# Exploring a nanobody's interface with a transposase

Target, a *Limosilactobacillus fermentum* transposase or possibly one domain of it: RFHIVSMLTQAFNQVRVAVMKQFDPNTREYRALKNSWRLYLLKSTSLNYTKEYYDRHLRQKVTMAERVGIGLDLDPQLAAGYELLQGAMTAL

Starting nanobody: EVQLVESGGGLVQTGDSLRLSCAASGSISNLLFMAWFRQAPGKQRELVARVFISGRIKYADFAKVRFTISRDTAKQTVYLQMSSLRPEDTAVYYCAVRTLLRLYWGQGTQVTVSS

Predicted complex (target, then binder):
């Protein structure tokens, strides 16, 4: 693994946890960042964009890609960190 | 990069219908949904409807009965059919495209409904 991918993963997770802690634990925003957090670490091309499932933590029907997108909407630095991580994972 | 071009707005009377169109240019990867929003003077921009790449459609409560969203995937175009228009529907209507990482906006098209 590239050293930069590991660095960006750590940085992303630090932002994710910091943003998560700004929300009440009983909110869907908190659960979007707390539960299934490993989805944010997958390559975006590995996410399913069309198969819907009921997400019990968000209490709504989503696809895997939508599930990630909902979390990324909660903070612009989180979305920026995700984009940097995705760029590093797809290089090579 | 995605660019959006809206059309179909104008001045109409109460009870009229309008069809808004929004064509997306450029290559779209990681598409989640296409949508219509509106913003009346002095108000915050609000969702009207969205259509997901999965085919799922969601409407705002005020739009459920009178508005219909649809998408032409071959043309990368989203439509909003508005019927039984009322003065409170007066707003700038914005097309939006959501990819996983970005939300793209059109320039907006004015819809004005007179009494």
């Amino acid at each position: 693994r590239f050293h930069i991918v590991s660095m960006l993963t750590q940085a992303f997770n630090q932002v994710r946890v910091a943003v998560m802690k700004q929300f009440d634990p009983n909110t869907r925003e908190y659960r979007a960042l707390k539960n299934s957090w490993r989805l944010y670490l997958l390559k975006s091309t590995s996410l399913n964009y069309t198969k819907e499932y009921y997400d019990r933590h968000l209490r709504q029907k989503v696809t895997m890609a939508e599930r990630v997108g909902i979390g990324l909407d909660l903070d612009p630095q989180l979305a920026a960190g995700y984009e940097l991580l995705q760029g590093a994972m797809t290089a090579l | 990069e995605v660019q959006l071009v809206e059309s179909g707005g104008g001045l109409v009377q109460t009870g009229d219908s309008l069809r808004l169109s929004c064509a997306a240019s450029g290559s779209i990867s990681n598409l989640l949904f296409m949508a219509w929003f509106r913003q009346a003077p002095g108000k915050q921009r609000e969702l009207v409807a969205r259509v997901f790449i999965s085919g799922r459609i969601k409407y705002a409560d005020f739009a459920k009965v009178r508005f219909t969203i649809s998408r032409d995937t071959a043309k990368q175009t989203v439509y909003l059919q508005m019927s039984s228009l009322r003065p409170e529907d007066t707003a700038v209507y914005y097309c939006a495209v959501r990819t996983l990482l970005r939300l793209y906006w059109g320039q907006g098209t004015q819809v004005t409904v007179s009494s």

The target site spans helices, loops and a strand. It offers acidic side chains (E52, E66, D73, E83), aromatic rings (Y49, Y82) and aliphatic groups (L47, A65, V68). The nanobody faces it with its binding loops, CDR1, CDR2 and CDR3. Numbering runs sequentially along each chain and follows no antibody scheme.

Every structure and outcome here is computed rather than measured. Each mutant carries one swap and is compared with the parent, the best design so far.

## 1. S29F

Say we engineer S29F into the binder. Gain, loss, or no real change in binding?

A predicted loss. Neither serine nor phenylalanine at this CDR1 position makes steady contact with the target, but binder S54 in CDR2 loses its hydrogen bond and packing with target E52. The bulky ring may act indirectly, by shifting how the loops sit.

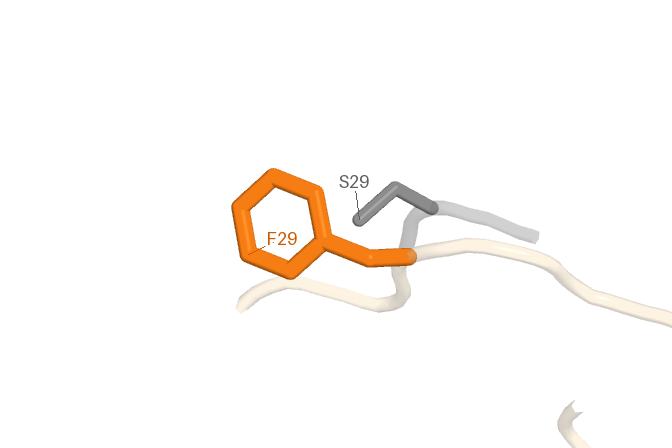
S29F, with the old side chain gray and the new one orange; target residues, blue in close-ups, are too distant to be drawn here. Here and below, any dashes link polar atoms that lie close in one sampled model; the text counts only contacts that most of the models share.

## 2. N30G

Should we worry that N30G might harm binding?

Yes, binding is predicted to worsen. In CDR1, N30 lies against target Y49 and hydrogen-bonds to it, whereas glycine hardly reaches it. Losing that hold, and perhaps loosening the loop, probably costs this parent.

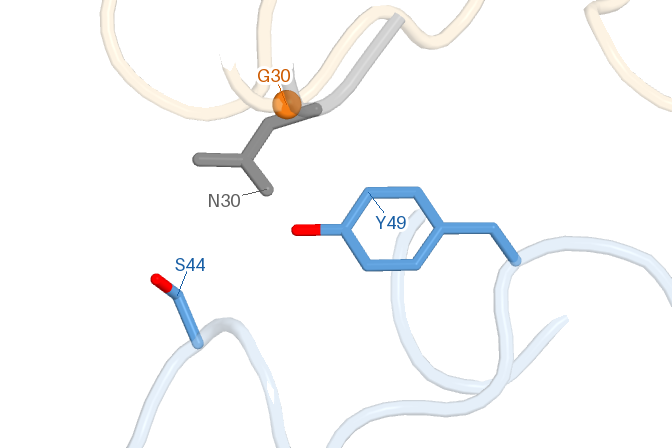
N30G with target S44 and Y49.

## 3. R102E

Suppose R102E is present. Does the nanobody become a poorer binder?

Yes, it is predicted to be poorer. R102 in CDR3 forms a salt bridge with target E83, while glutamate finds no lasting partner. Reversing the charge removes an attraction and may add repulsion from this acidic surface.

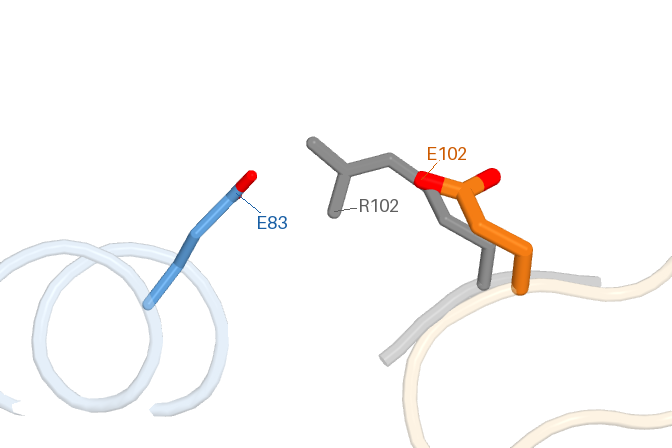
R102E with target E83.

## 4. R56V

Is binding preserved, improved, or reduced following R56V?

Predicted binding is greatly reduced. R56 in CDR2 rests against target E52 and forms salt bridges with both E52 and E66. Short, uncharged valine cannot replace those bridges, which may be why the mutant cannot be placed reliably on the target.

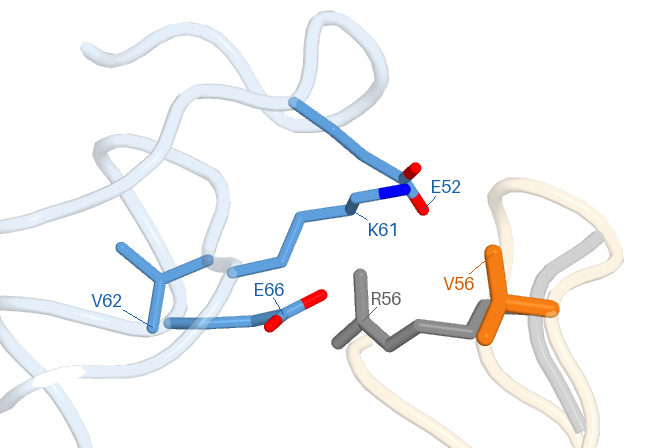
R56V laid onto the parent's pose, with target E52, K61, V62 and E66.

## 5. R56S

Does R56S make the binder stickier?

No, it is expected to be far less sticky. Serine is polar, but lacks the charge and length that let arginine bridge target E52 and E66. No clear binding arrangement emerges, suggesting that polarity alone is not enough.

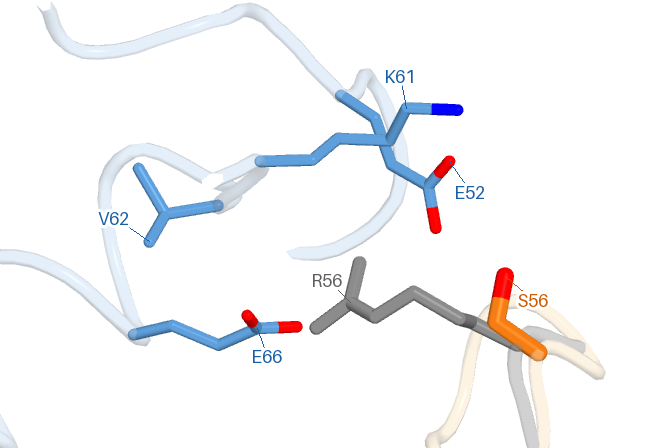
R56S laid onto the parent's pose, with target E52, K61, V62 and E66.

## 6. I53Y

Say we introduce I53Y. Does binding rise, fall, or hold steady?

It is predicted to rise. Isoleucine at this CDR2 position touches target Y49; tyrosine keeps that contact and extends to T50. Its broad ring plausibly covers more of this target loop. I53Y is carried forward in the new parent.

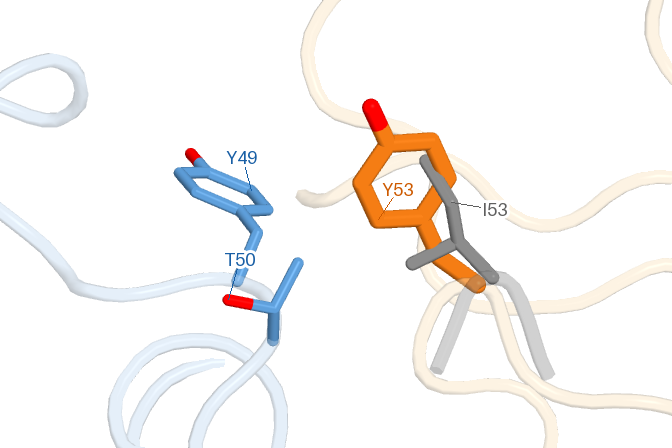
I53Y with target Y49 and T50.

## 7. L32N

Is there reason to fear that L32N weakens binding?

Yes, predicted binding falls sharply. L32 in CDR1 nestles against target Y49, A65 and E66. With asparagine, the binder's placement becomes uncertain. Although similar in size, the polar amide probably suits the target's ring and methyl group much less well than leucine does.

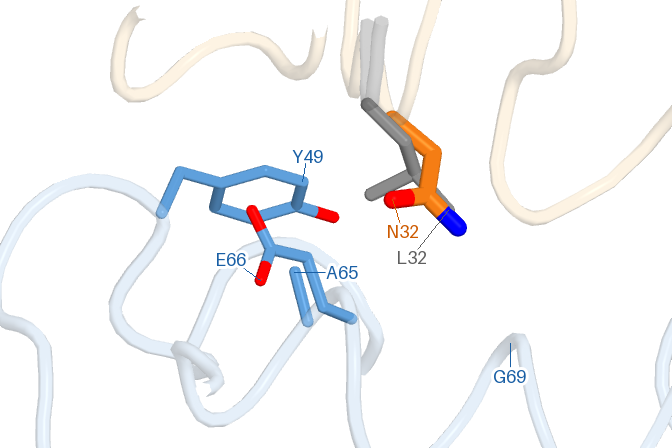
L32N with target Y49, A65, E66 and G69.

## 8. S29F

Suppose S29F is added to the parent carrying Y53. Is the result a poorer binder?

No, it is predicted to be about as good. Position 29 again has no stable target contact with either side chain, but this time binder S54 keeps its hold on target E52. Its neighbour Y53 may help steady CDR2. The swap is not kept.

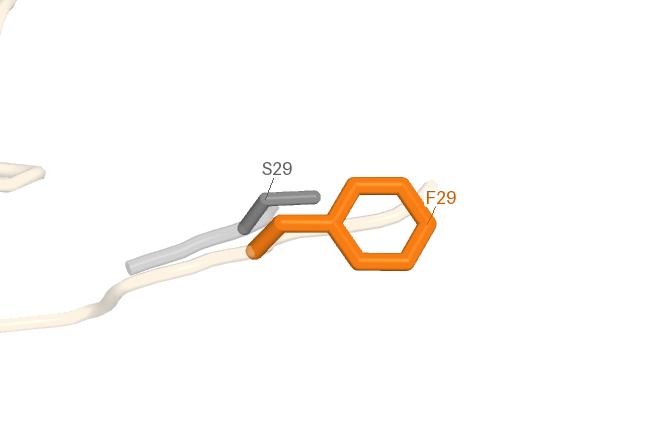
S29F, with no target residue near enough to draw.

## 9. N30G

With Y53 in the binder, does N30G preserve, improve, or reduce binding?

Modelled binding is preserved. Glycine still gives up the hydrogen bond and most of the packing with target Y49, so the local contacts do not explain the different outcome. Perhaps binder Y53 holds that target loop well enough to compensate. The parent keeps N30.

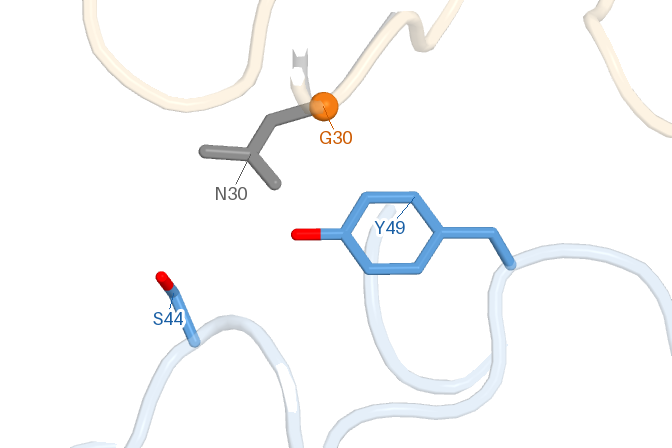
N30G with target S44 and Y49.

## 10. S54L

Does S54L help the binder stick to the target?

No, it is predicted to stick far less well. S54 fits against target T50 and E52 and hydrogen-bonds to E52. Leucine removes the hydroxyl and adds bulk, and the mutant finds no convincing fit. Crowding, the missing bond, or both could be responsible.

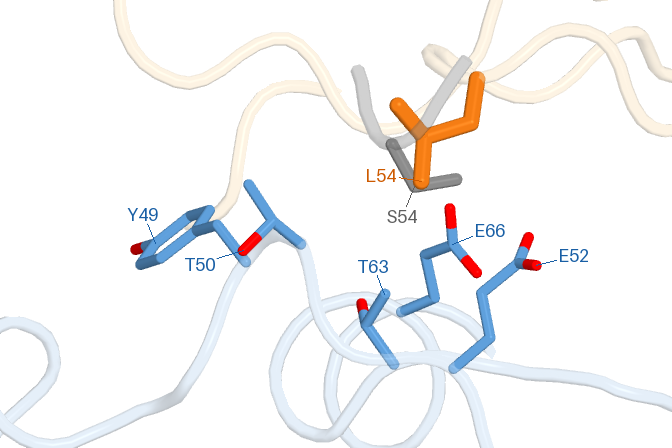
S54L with target Y49, T50, E52, T63 and E66.

## 11. Y53F

Say we build in Y53F. Gain, loss, or no real change?

No real change in predicted binding. Phenylalanine lies against target Y49 and T50 just as tyrosine does. The advantage over isoleucine therefore seems to come from the aromatic ring, with little owed to the hydroxyl. The parent retains Y53.

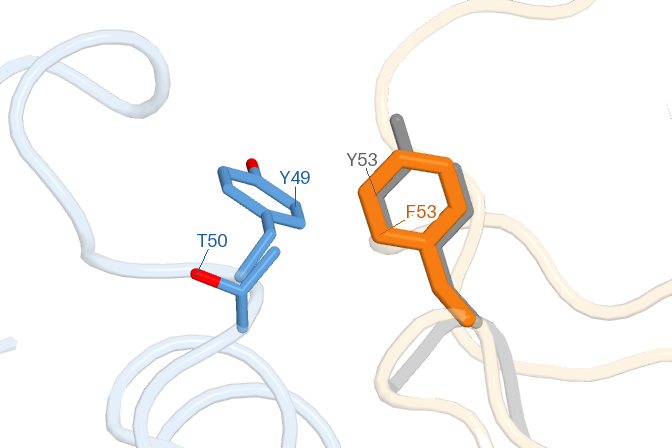
Y53F with target Y49 and T50.

## 12. R56W

Should R56W make us concerned about binding?

Yes, binding is predicted to be far worse. In this parent, R56 leans on target E52 and K61 while bridging E52 and E66. Tryptophan leaves the complex poorly defined, suggesting that a large neutral surface cannot stand in for the positive charge.

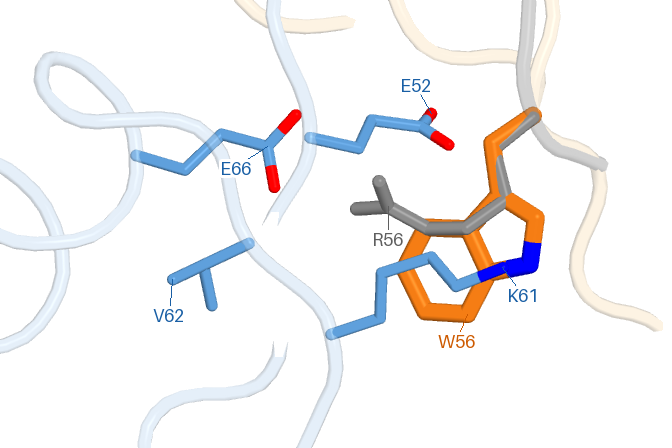
R56W laid onto the parent's pose, with target E52, K61, V62 and E66.

## 13. L31F

Suppose the binder carries L31F. Does it bind more poorly?

Yes, according to the prediction. Both side chains at this CDR1 position only graze target Y49. Elsewhere, binder N30 loses its hydrogen bond to target Y49, and binder R98 loses one to the backbone of target G69. Binder L100 gains contact with target L72, apparently too little to offset the disturbance.

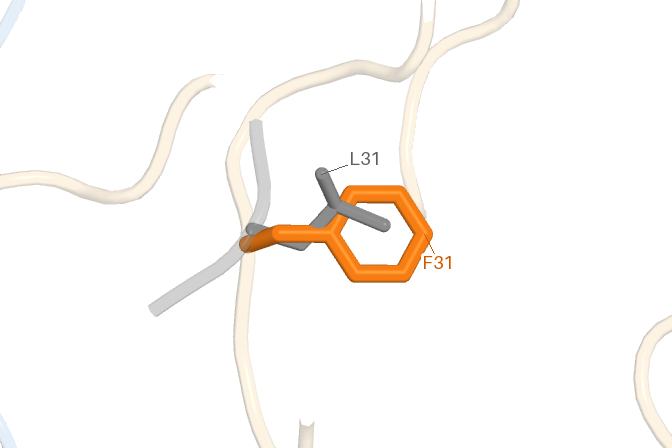
L31F, with no target residue near enough to draw.

## 14. L100Y

Is binding preserved, improved, or reduced by L100Y?

Computed binding is severely reduced. L100 in CDR3 sits against target V68 and Y82, while the tyrosine mutant has no dependable docking position. Its long, rigid ring and polar tip may not fit this largely nonpolar patch.

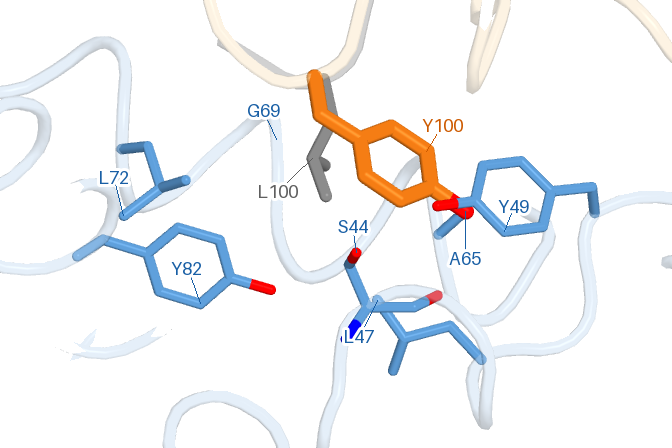
L100Y laid onto the parent's pose, with target S44, L47, Y49, A65, G69, L72 and Y82.

## 15. L100I

Does L100I make the binder stickier?

Yes, it is predicted to be stickier. Isoleucine keeps the contacts with target V68 and Y82 and adds S44 and L47. It matches leucine in size but branches nearer the backbone, so shape is the likely reason.

Other contacts shift too. Binder R56 gains a hydrogen bond to the backbone of target K61 and binder L101 reaches target Q86, while binder L32 lets go of target E66. L100I joins I53Y in the new parent.

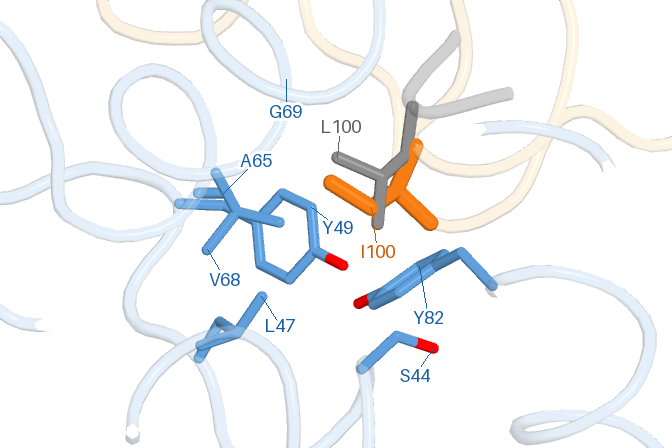
L100I with target S44, L47, Y49, A65, V68, G69 and Y82.

## 16. I100M

Say we engineer in I100M. Does binding gain, lose, or stay level?

It is predicted to lose. Methionine retains target S44, V68 and Y82 but trades L47 for Y49 and A65, and binder N30 gains a hydrogen bond to target S44. Despite these new contacts, the flexible chain may fill the patch less snugly than compact isoleucine.

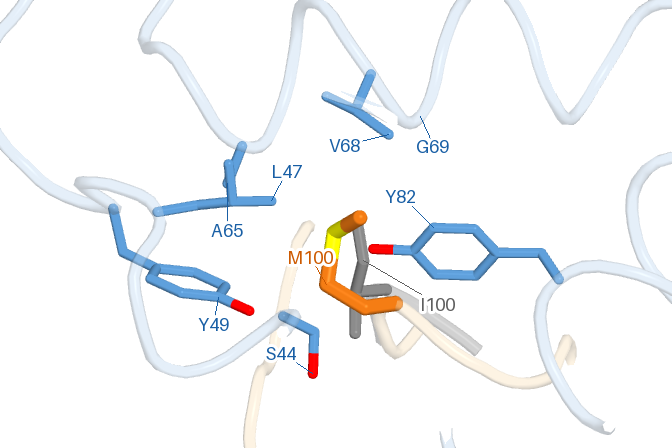
I100M with target S44, L47, Y49, A65, V68, G69 and Y82.

## 17. R56Y

Should we worry about binding with R56Y?

Yes, a large drop is predicted. Arginine supplies salt bridges to target E52 and E66, packing against E52 and K61, and a hydrogen bond to the K61 backbone. With tyrosine, no trustworthy arrangement appears, probably again because a neutral side chain cannot pair with the two acids.

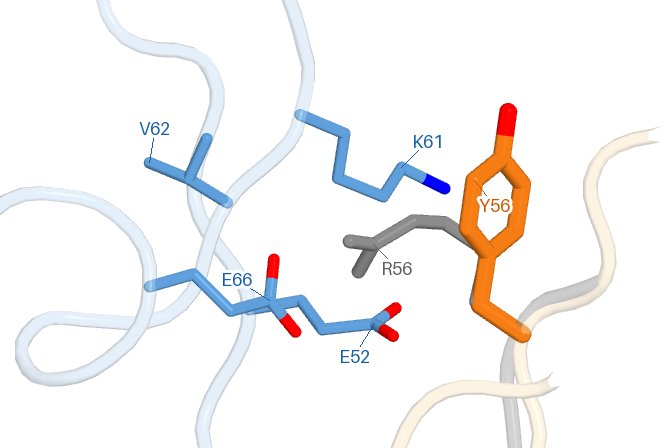
R56Y laid onto the parent's pose, with target E52, K61, V62 and E66.

## The resulting design

The best design combines I53Y and L100I and is predicted to bind far better than the starting nanobody, with a confidently modelled interface.

Its sequence: EVQLVESGGGLVQTGDSLRLSCAASGSISNLLFMAWFRQAPGKQRELVARVFYSGRIKYADFAKVRFTISRDTAKQTVYLQMSSLRPEDTAVYYCAVRTILRLYWGQGTQVTVSS

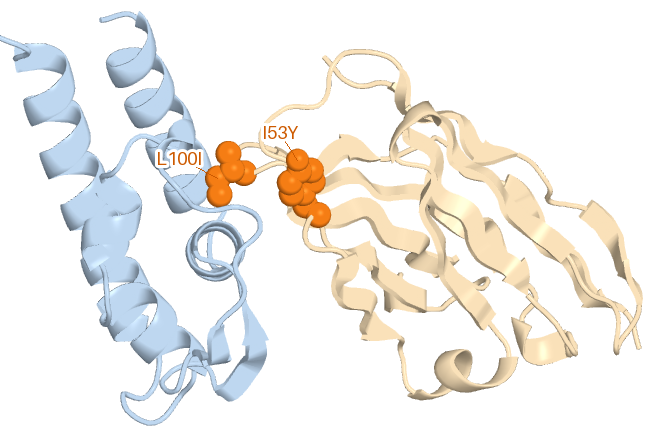
The whole final complex, with the target pale blue, the binder pale orange, and the side chains changed by I53Y and L100I as orange spheres.

## What this target wants from a binder

The predictions favor positive charge facing the target's acids, above all binder R56 between target E52 and E66. Small and aromatic neutral replacements alike fare far worse. Binder R98 also pairs with target D73, though no swap tests it. Glutamate is best avoided at binder position 102, even though the original salt bridge there is not among the final contacts.

For packing, they favor an aromatic ring at binder position 53 against target Y49 and T50, and leucine over polar asparagine at 32 against target Y49 and A65. At binder position 100, isoleucine suits the patch formed by target S44, L47, V68 and Y82 better than leucine or methionine, and tyrosine is strongly disfavored.

They also favor a small hydrogen-bonding serine over leucine at binder position 54, beside target E52. Phenylalanine at binder position 31 is unfavorable despite making little contact. S29F and N30G are tolerated once the binder has Y53, but neither offers a predicted gain.